Student: The target is an AraC-type DNA-binding protein from Balneolaceae.

Target sequence: MSAESLHISESVERLNANLRQVAQVVEWADLMGYQNPKKFSRRFLRHYAVRPCRMLVSVRLQSIYKLLKAGQYSNFEIARRHSLPDEKALNKFVNYHLGCCPSKLEAMNEDRFEEKMEKFGSKIR

Starting binder: MSVAEMSKDELRRIILNFLAKAAVNGVKSLDFKDGESSYSEFYRAFEEFAKKRGIDAKEFLKKLRQ

Computed backbone of the complex, before any changes:
Amino acid sequence: MSAESLHISESVERLNANLRQVAQVVEWADLMGYQNPKKFSRRFLRHYAVRPCRMLVSVRLQSIYKLLKAGQYSNFEIARRHSLPDEKALNKFVNYHLGCCPSKLEAMNEDRFEEKMEKFGSKIR
Amino acid sequence: MSVAEMSKDELRRIILNFLAKAAVNGVKSLDFKDGESSYSEFYRAFEEFAKKRGIDAKEFLKKLRQ
Repeated sequence: MSAESLHISESVERLNANLRQVAQVVEWADLMGYQNPKKFSRRFLRHYAVRPCRMLVSVRLQSIYKLLKAGQYSNFEIARRHSLPDEKALNKFVNYHLGCCPSKLEAMNEDRFEEKMEKFGSKIR
Repeated sequence: MSVAEMSKDELRRIILNFLAKAAVNGVKSLDFKDGESSYSEFYRAFEEFAKKRGIDAKEFLKKLRQ
């Protein structure tokens, strides 16, 4: 309980609260107090039955979509909120995982976005 | 489509998206009142989601873990 790792059940909530700093599983494991990322990944898989690398990308994409639909931030600000240096990096990230640009993502209704997200898991990473 | 007809990869995509969407939308407020484990809170939230889609949550999670 003291300075050791946090319980794995807190991991996804803490990721969402720290997207400015966490973009890789190693960083997520560190956020949760795990010195060994493999131990973090094993506990995550045991608890959620999905790999943490897939969850990480899914949370980042869901957060990006939510902010695009809300319309409060520029694409640059959205990129910075997700550990991406600029709008070009945001475009690359979204296109790599979903096959479309942020403008098309913003125009998508929720049903269409969910269809895209269900196909996301076929990517290697 | 029934759970029996779903591949494990389809099950993983569904649970993945459910969890990610729930976290981004602040679902944590759903269950801290009862003192149950976070996994139990996850299960109850997923059970509601699955019910809306005509999916048997117990069968889904059992197959996912095989």

Tutor: All the structures and binding outcomes here are computed, not measured.

Student: Binder Ala23 touches target Val12, and its backbone hydrogen-bonds to target Asn16. Does A23I hold the target more firmly than the starting design?

Tutor: No, about as firmly, by prediction. Isoleucine touches target Val12, Glu13 and Asn16, but without the hydrogen bond, so the changes may cancel. The start remains our working design.

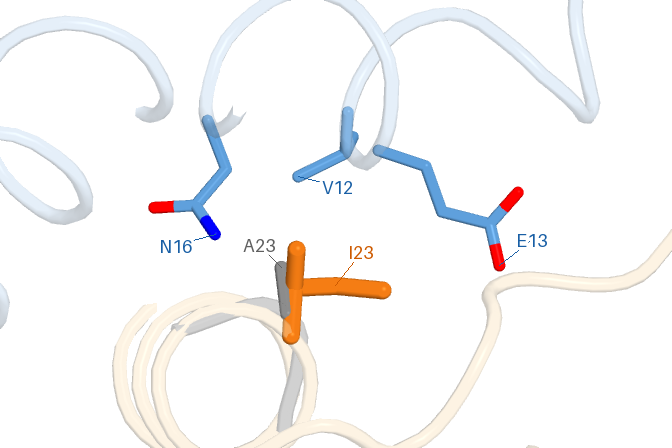
A23I beside target Val12, Glu13 and Asn16, with the old side chain gray, the new one orange and target residues blue. In every panel, a dashed line is a polar contact in that particular model; the text goes by what most predictions agree on, which may be fewer bonds.

Student: Binder Val24 rests against target Gln62, Ser63 and Lys66, with a backbone hydrogen bond to Lys66. Does V24P leave binding intact?

Tutor: No, predicted binding suffers, and the variant cannot be placed reliably. Proline lacks a backbone NH and probably distorts this part of the first helix. Val24 stays.

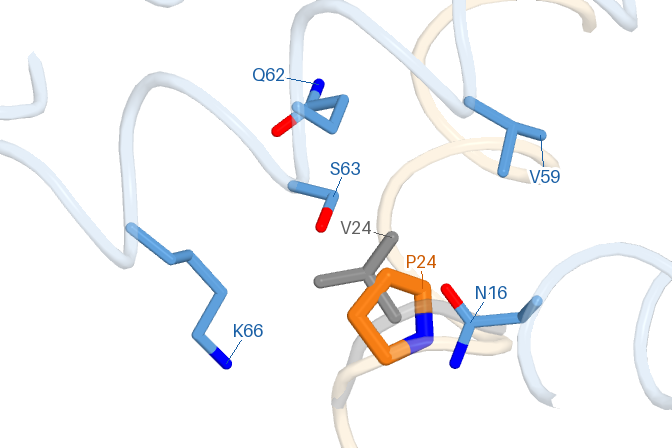
V24P with target Gln62, Ser63 and Lys66.

Student: Binder Ala20 lies against target Ser58 and Val59. Imagine a version differing only by A20V. How would its affinity compare?

Tutor: Predicted affinity is lower, with no dependable bound arrangement. A branched side chain may be too wide where these helices meet, so we keep alanine.

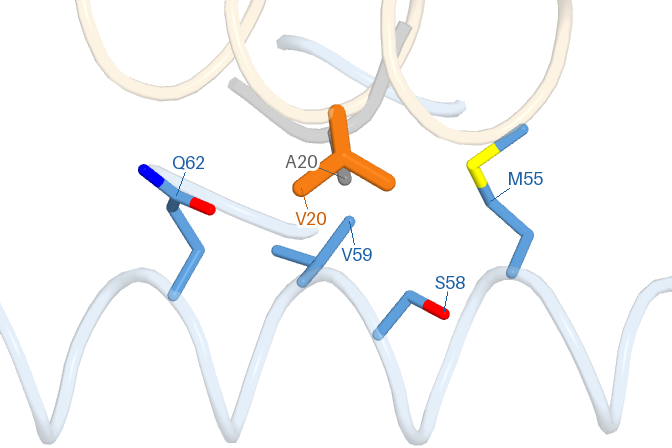
A20V with target Ser58 and Val59.

Student: Binder Lys21 touches target Gln62 and forms salt bridges with Glu110 and Glu114, while binder Leu64 touches target Ala49. Do K21H and L64V together give a firmer hold?

Tutor: No, the modelled hold is similar. Histidine only grazes the lysine's partners, valine has no consistent contact, and binder Lys28 loses its salt bridge to target Glu13. These links seem dispensable, perhaps because water competes for exposed charges. Neither substitution is kept.

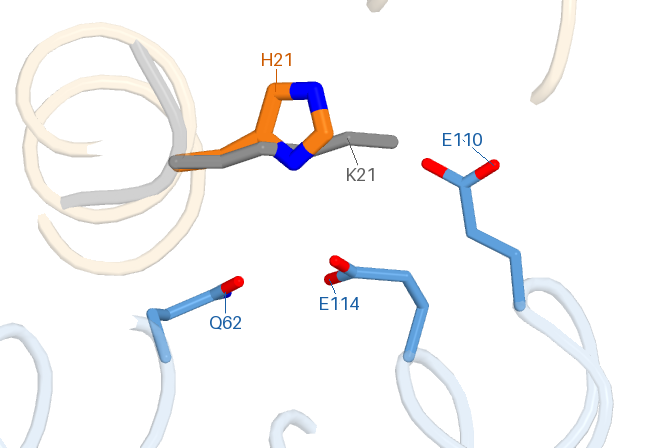
K21H with target Gln62, Glu110 and Glu114.

Student: Back at binder Ala20, against target Ser58 and Val59, does A20S preserve binding?

Tutor: Yes, and predicted binding improves. Serine keeps both contacts and hydrogen-bonds to Ser58, so it plausibly suits this site by being small and polar. Binder Arg13 also reaches target Gly121 and Ser122, while binder Leu64 leaves target Ala49. A20S enters the working design.

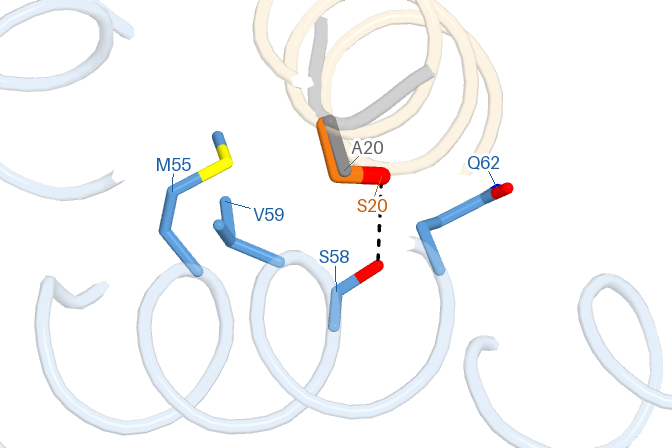
A20S with target Ser58, Val59 and Gln62.

Student: Binder Leu30 touches target Val12 and hydrogen-bonds through its backbone to Tyr48, and binder Lys33 touches target His47. How would affinity compare with L30N and K33H?

Tutor: It is predicted to be comparable. Asparagine merely brushes target Ser9, while histidine keeps the His47 contact. Gains elsewhere, including a hydrogen bond from binder Asn17 to target Gln62, may offset the losses. The working design is unchanged.

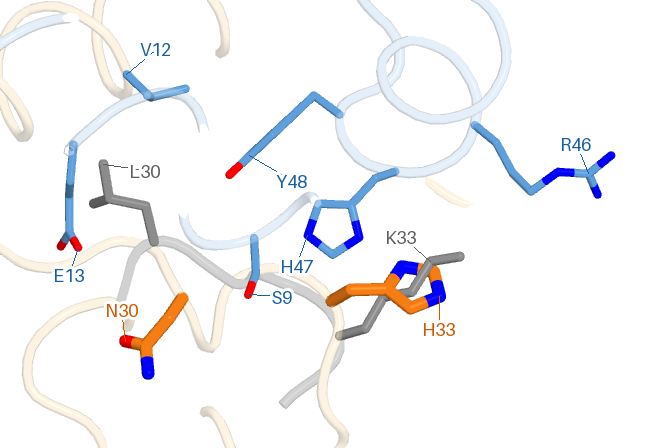
L30N and K33H with target Ser9, Val12, His47 and Tyr48.

Student: Binder Ser20 touches target Val59 and hydrogen-bonds to Ser58, and binder Ala23 meets target Val12 and Asn16. Do S20W and A23P bind the target more firmly?

Tutor: No, far less firmly in the prediction, which finds no trustworthy placement. Tryptophan could overcrowd the interface and proline could disrupt the helix, but their effects cannot be separated. Both are dropped.

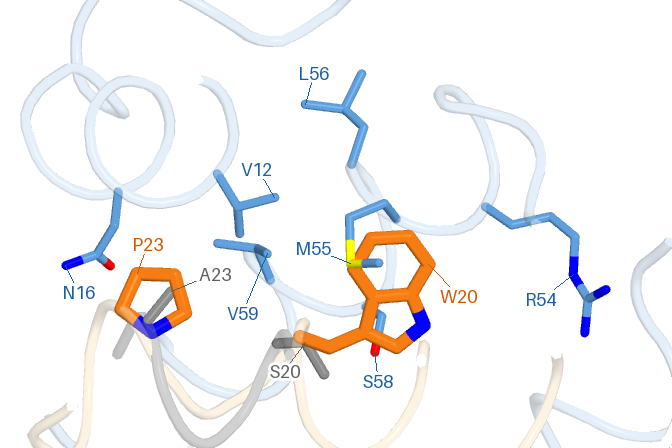
S20W and A23P, laid onto the earlier design's pose, with target Val12, Asn16, Ser58 and Val59.

Student: Does V24L, replacing the binder valine against target Gln62, Ser63 and Lys66, leave binding intact?

Tutor: No, predicted binding is badly impaired, and the bound position becomes uncertain. Leucine is hydrophobic and suits helices, so its longer shape is the likely problem. Together with the proline result, this suggests a close fit around valine, which stays.

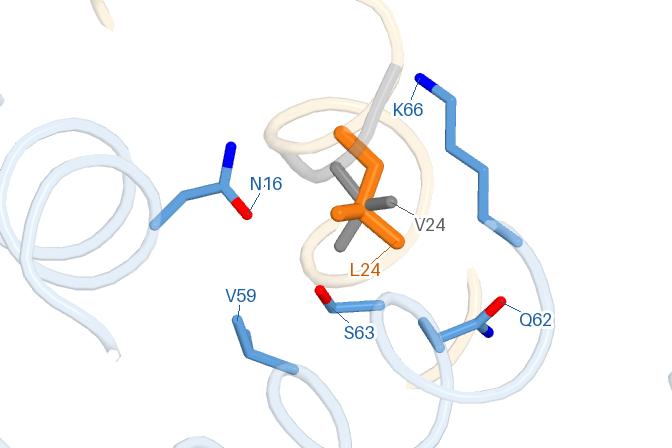
V24L with target Gln62, Ser63 and Lys66.

Student: Binder Asn17 only skims target Ser58, Gln62, Met117 and Glu118, and binder Val27 has no consistent target contact. What would N17L with V27M do to affinity?

Tutor: Predicted affinity rises, and both are carried forward. Leucine settles against target Met117 and, probably, the carbon portions of Glu114 and Glu118. Binder Ser20 switches its hydrogen bond from target Ser58 to Gln62. Met27 makes no lasting contact, so leucine's packing is the easier explanation, though the pair leaves credit unassigned.

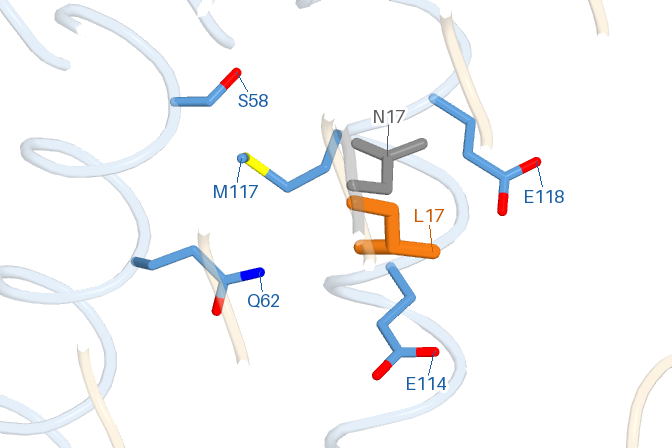
N17L with target Glu114, Met117 and Glu118.

Student: Binder Arg12 lies against target Val50. Does R12E make the hold firmer?

Tutor: No, the modelled hold is far weaker, with no reliable docking. Glutamate is shorter and reverses the charge, and either could matter. The Val50 contact alone does not explain so large a loss. Arg12 stays.

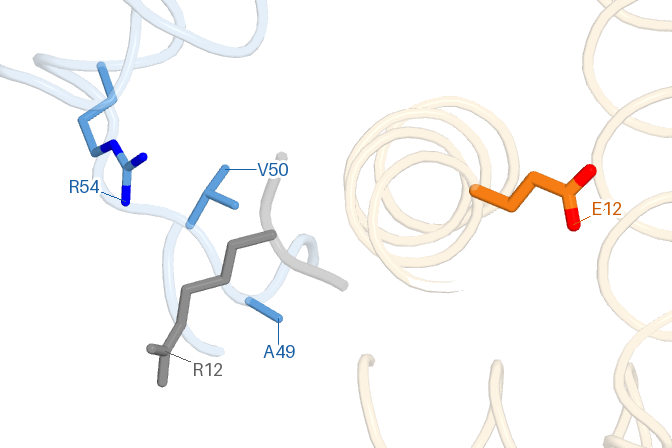
R12E, laid onto the earlier design's pose, with target Ala49, Val50 and Arg54.

Student: Binder Ser20 now touches target Ser58, Val59 and Gln62, and binder Arg53 forms a salt bridge with target Glu118. Does binding survive S20F and R53N?

Tutor: It is predicted to weaken greatly, and no convincing complex emerges. Crowding at position 20 would fit the valine and tryptophan variants, but removing arginine's charge may contribute too. Neither is adopted.

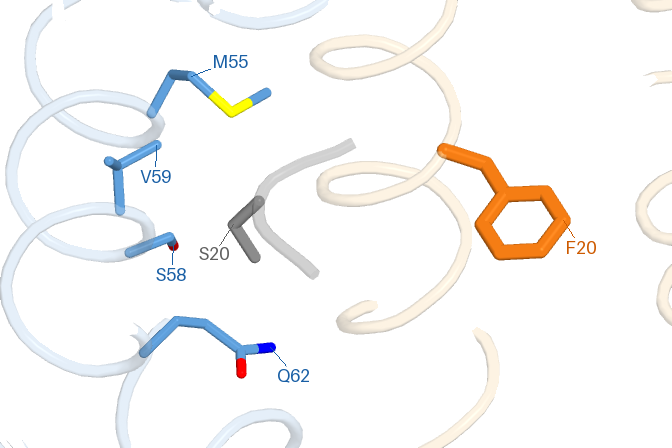
S20F, laid onto the earlier design's pose, with target Ser58, Val59 and Gln62.

Student: Binder Met27 sits in a loop without a stable target contact. How would a version with M27W compare in affinity?

Tutor: Predicted affinity is roughly unchanged. Tryptophan just grazes target Glu13, and other contacts are traded, including some along the loop. This position seems too peripheral for extra bulk to help, so Met27 remains.

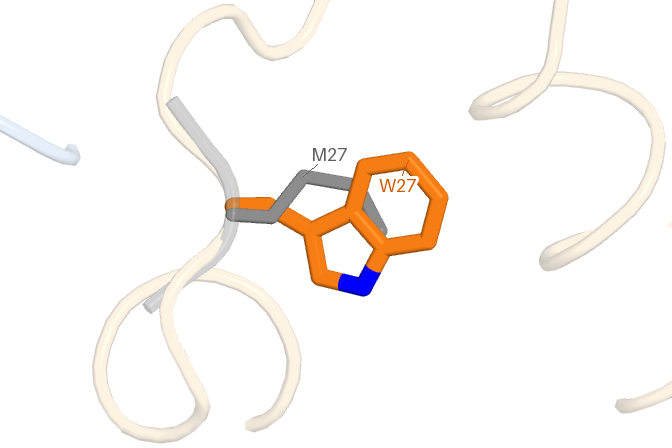
M27W, with no target residue close enough to be drawn.

Student: Binder Leu16 nestles against target Val50, Arg54 and Met55. Is the target bound more firmly with L16F?

Tutor: No, far less firmly, by prediction. Phenylalanine keeps those neighbors and also reaches target Ser58, Phe120, Gly121 and Ile124. However, binder Arg12 loses target Val50, and binder Leu17 loses target Glu114. The ring may shift the helix from its preferred seat, so more contact need not mean a better fit. We keep leucine.

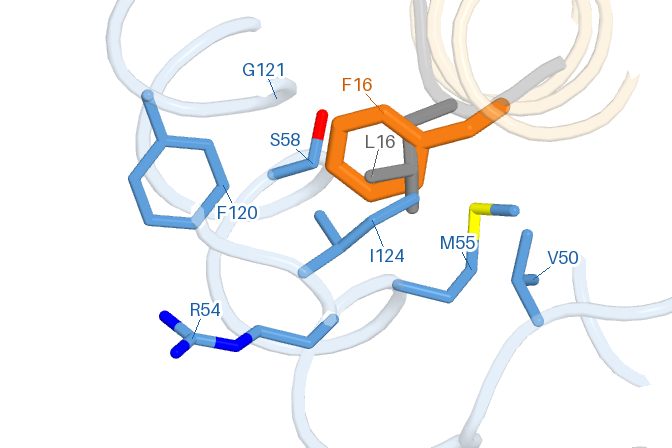
L16F with target Val50, Arg54, Met55 and Phe120.

Student: Binder Leu17 touches target Glu114, Met117 and Glu118, and binder Lys21 pairs with target Glu110 and Glu114. Do L17V and K21L leave binding intact?

Tutor: Yes, predicted binding is essentially untouched. Valine still meets Met117 and Glu118, and the new leucine rests on target Gln62. As with the histidine variant, Lys21's salt bridges appear replaceable. The working design stays as it is.

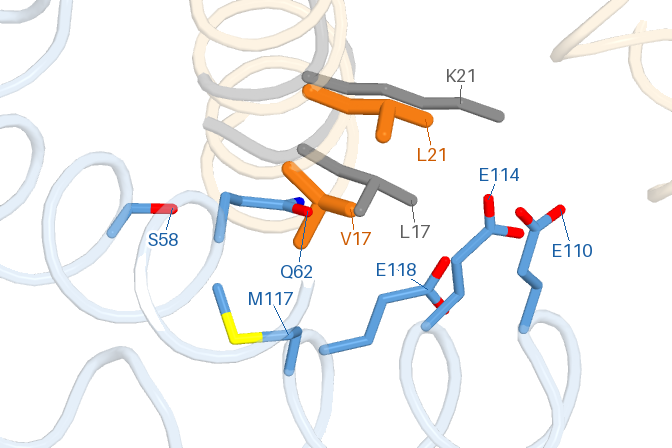
L17V and K21L with target Gln62, Glu114, Met117 and Glu118.

Student: Binder Phe32, in the second helix, touches target Tyr48. How would affinity compare with F32I?

Tutor: Predicted affinity is higher, and F32I joins the working design. Isoleucine contacts target His47 as well as Tyr48, while binder Lys28 and Leu30 engage target Glu13. A few first-helix contacts are lost, but the smaller side chain may let the neighboring loop sit closer.

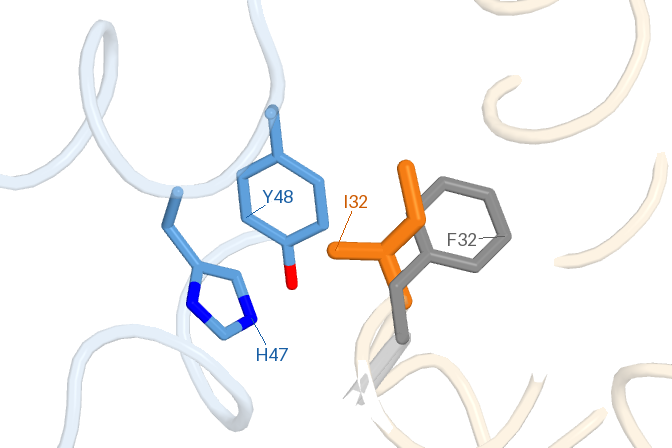
F32I with target His47 and Tyr48.

Student: Binder Leu19 leans on target Tyr48 and Met55. Does L19Y hold the target more firmly?

Tutor: No, the computed hold is weaker. Tyrosine touches the same residues, but binder Arg12 and Leu30 lose their hydrogen bonds to target Ala49 and Tyr48, respectively. Its bulk probably displaces those neighbors, so Leu19 stays.

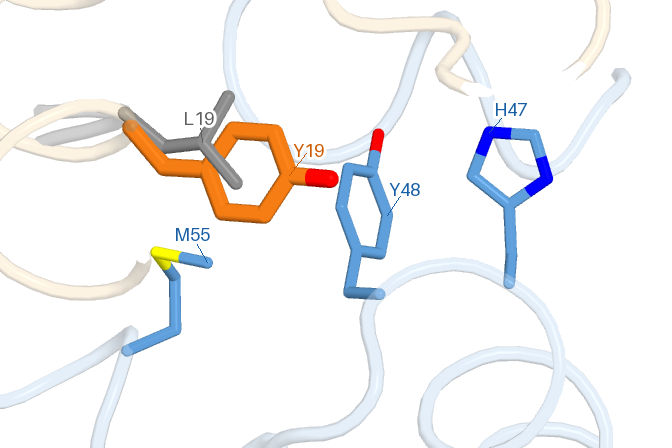
L19Y with target His47, Tyr48 and Met55.

Student: Neither Tyr39 nor Leu61 of the binder touches the target consistently. Do Y39S and L61F preserve binding?

Tutor: Yes, and predicted binding improves, so both are kept. Neither new residue makes a lasting target contact, so the contacts don't explain the gain. An effect on the binder's own fold is possible, from either substitution or both.

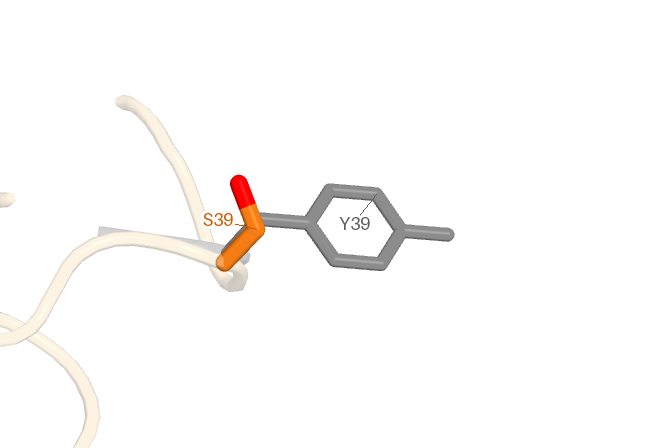
Y39S, with no target residue close enough to be drawn.

Student: Which design is best overall?

Tutor: That latest working design, carrying A20S, N17L, V27M, F32I, Y39S and L61F. It is predicted to bind far better than the start, with a confidently modelled interface.

Final binder: MSVAEMSKDELRRIILLFLSKAAVNGMKSLDIKDGESSSSEFYRAFEEFAKKRGIDAKEFFKKLRQ

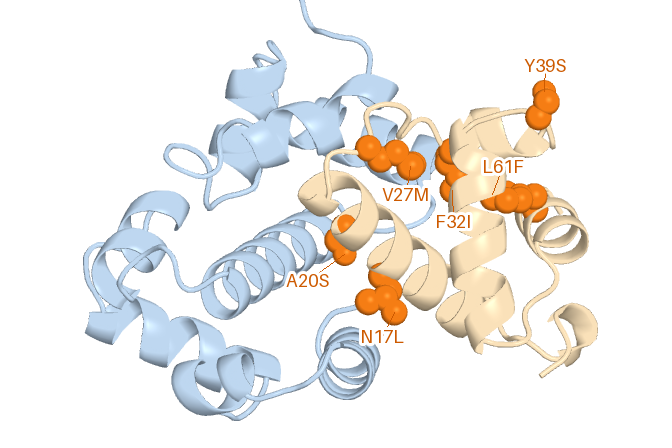
The whole final complex, with the target pale blue, the binder pale orange and side chains that differ from the start as orange spheres.

Student: What does this target want from a binder?

Tutor: The predictions favor a closely fitting first helix. On the binder, that means leucines at 16 and 19 against the target's Met55 patch, a small serine at 20 against target Ser58 and Val59, and a compact valine at 24 beside target Gln62, Ser63 and Lys66. They favor arginine over glutamate at 12, beside target Ala49 and Val50, and isoleucine over phenylalanine at 32, against target His47 and Tyr48. An aliphatic side chain at 17 appears to suit the area around target Glu118, though it was only changed in pairs. Binder positions 21 and 27 look more forgiving.

The predictions argue against aromatic rings at 16 and 19, branched or bulky residues at 20, leucine at 24 and proline in the first helix. At the center of this interface, they favor matching side-chain size and shape over adding bulk.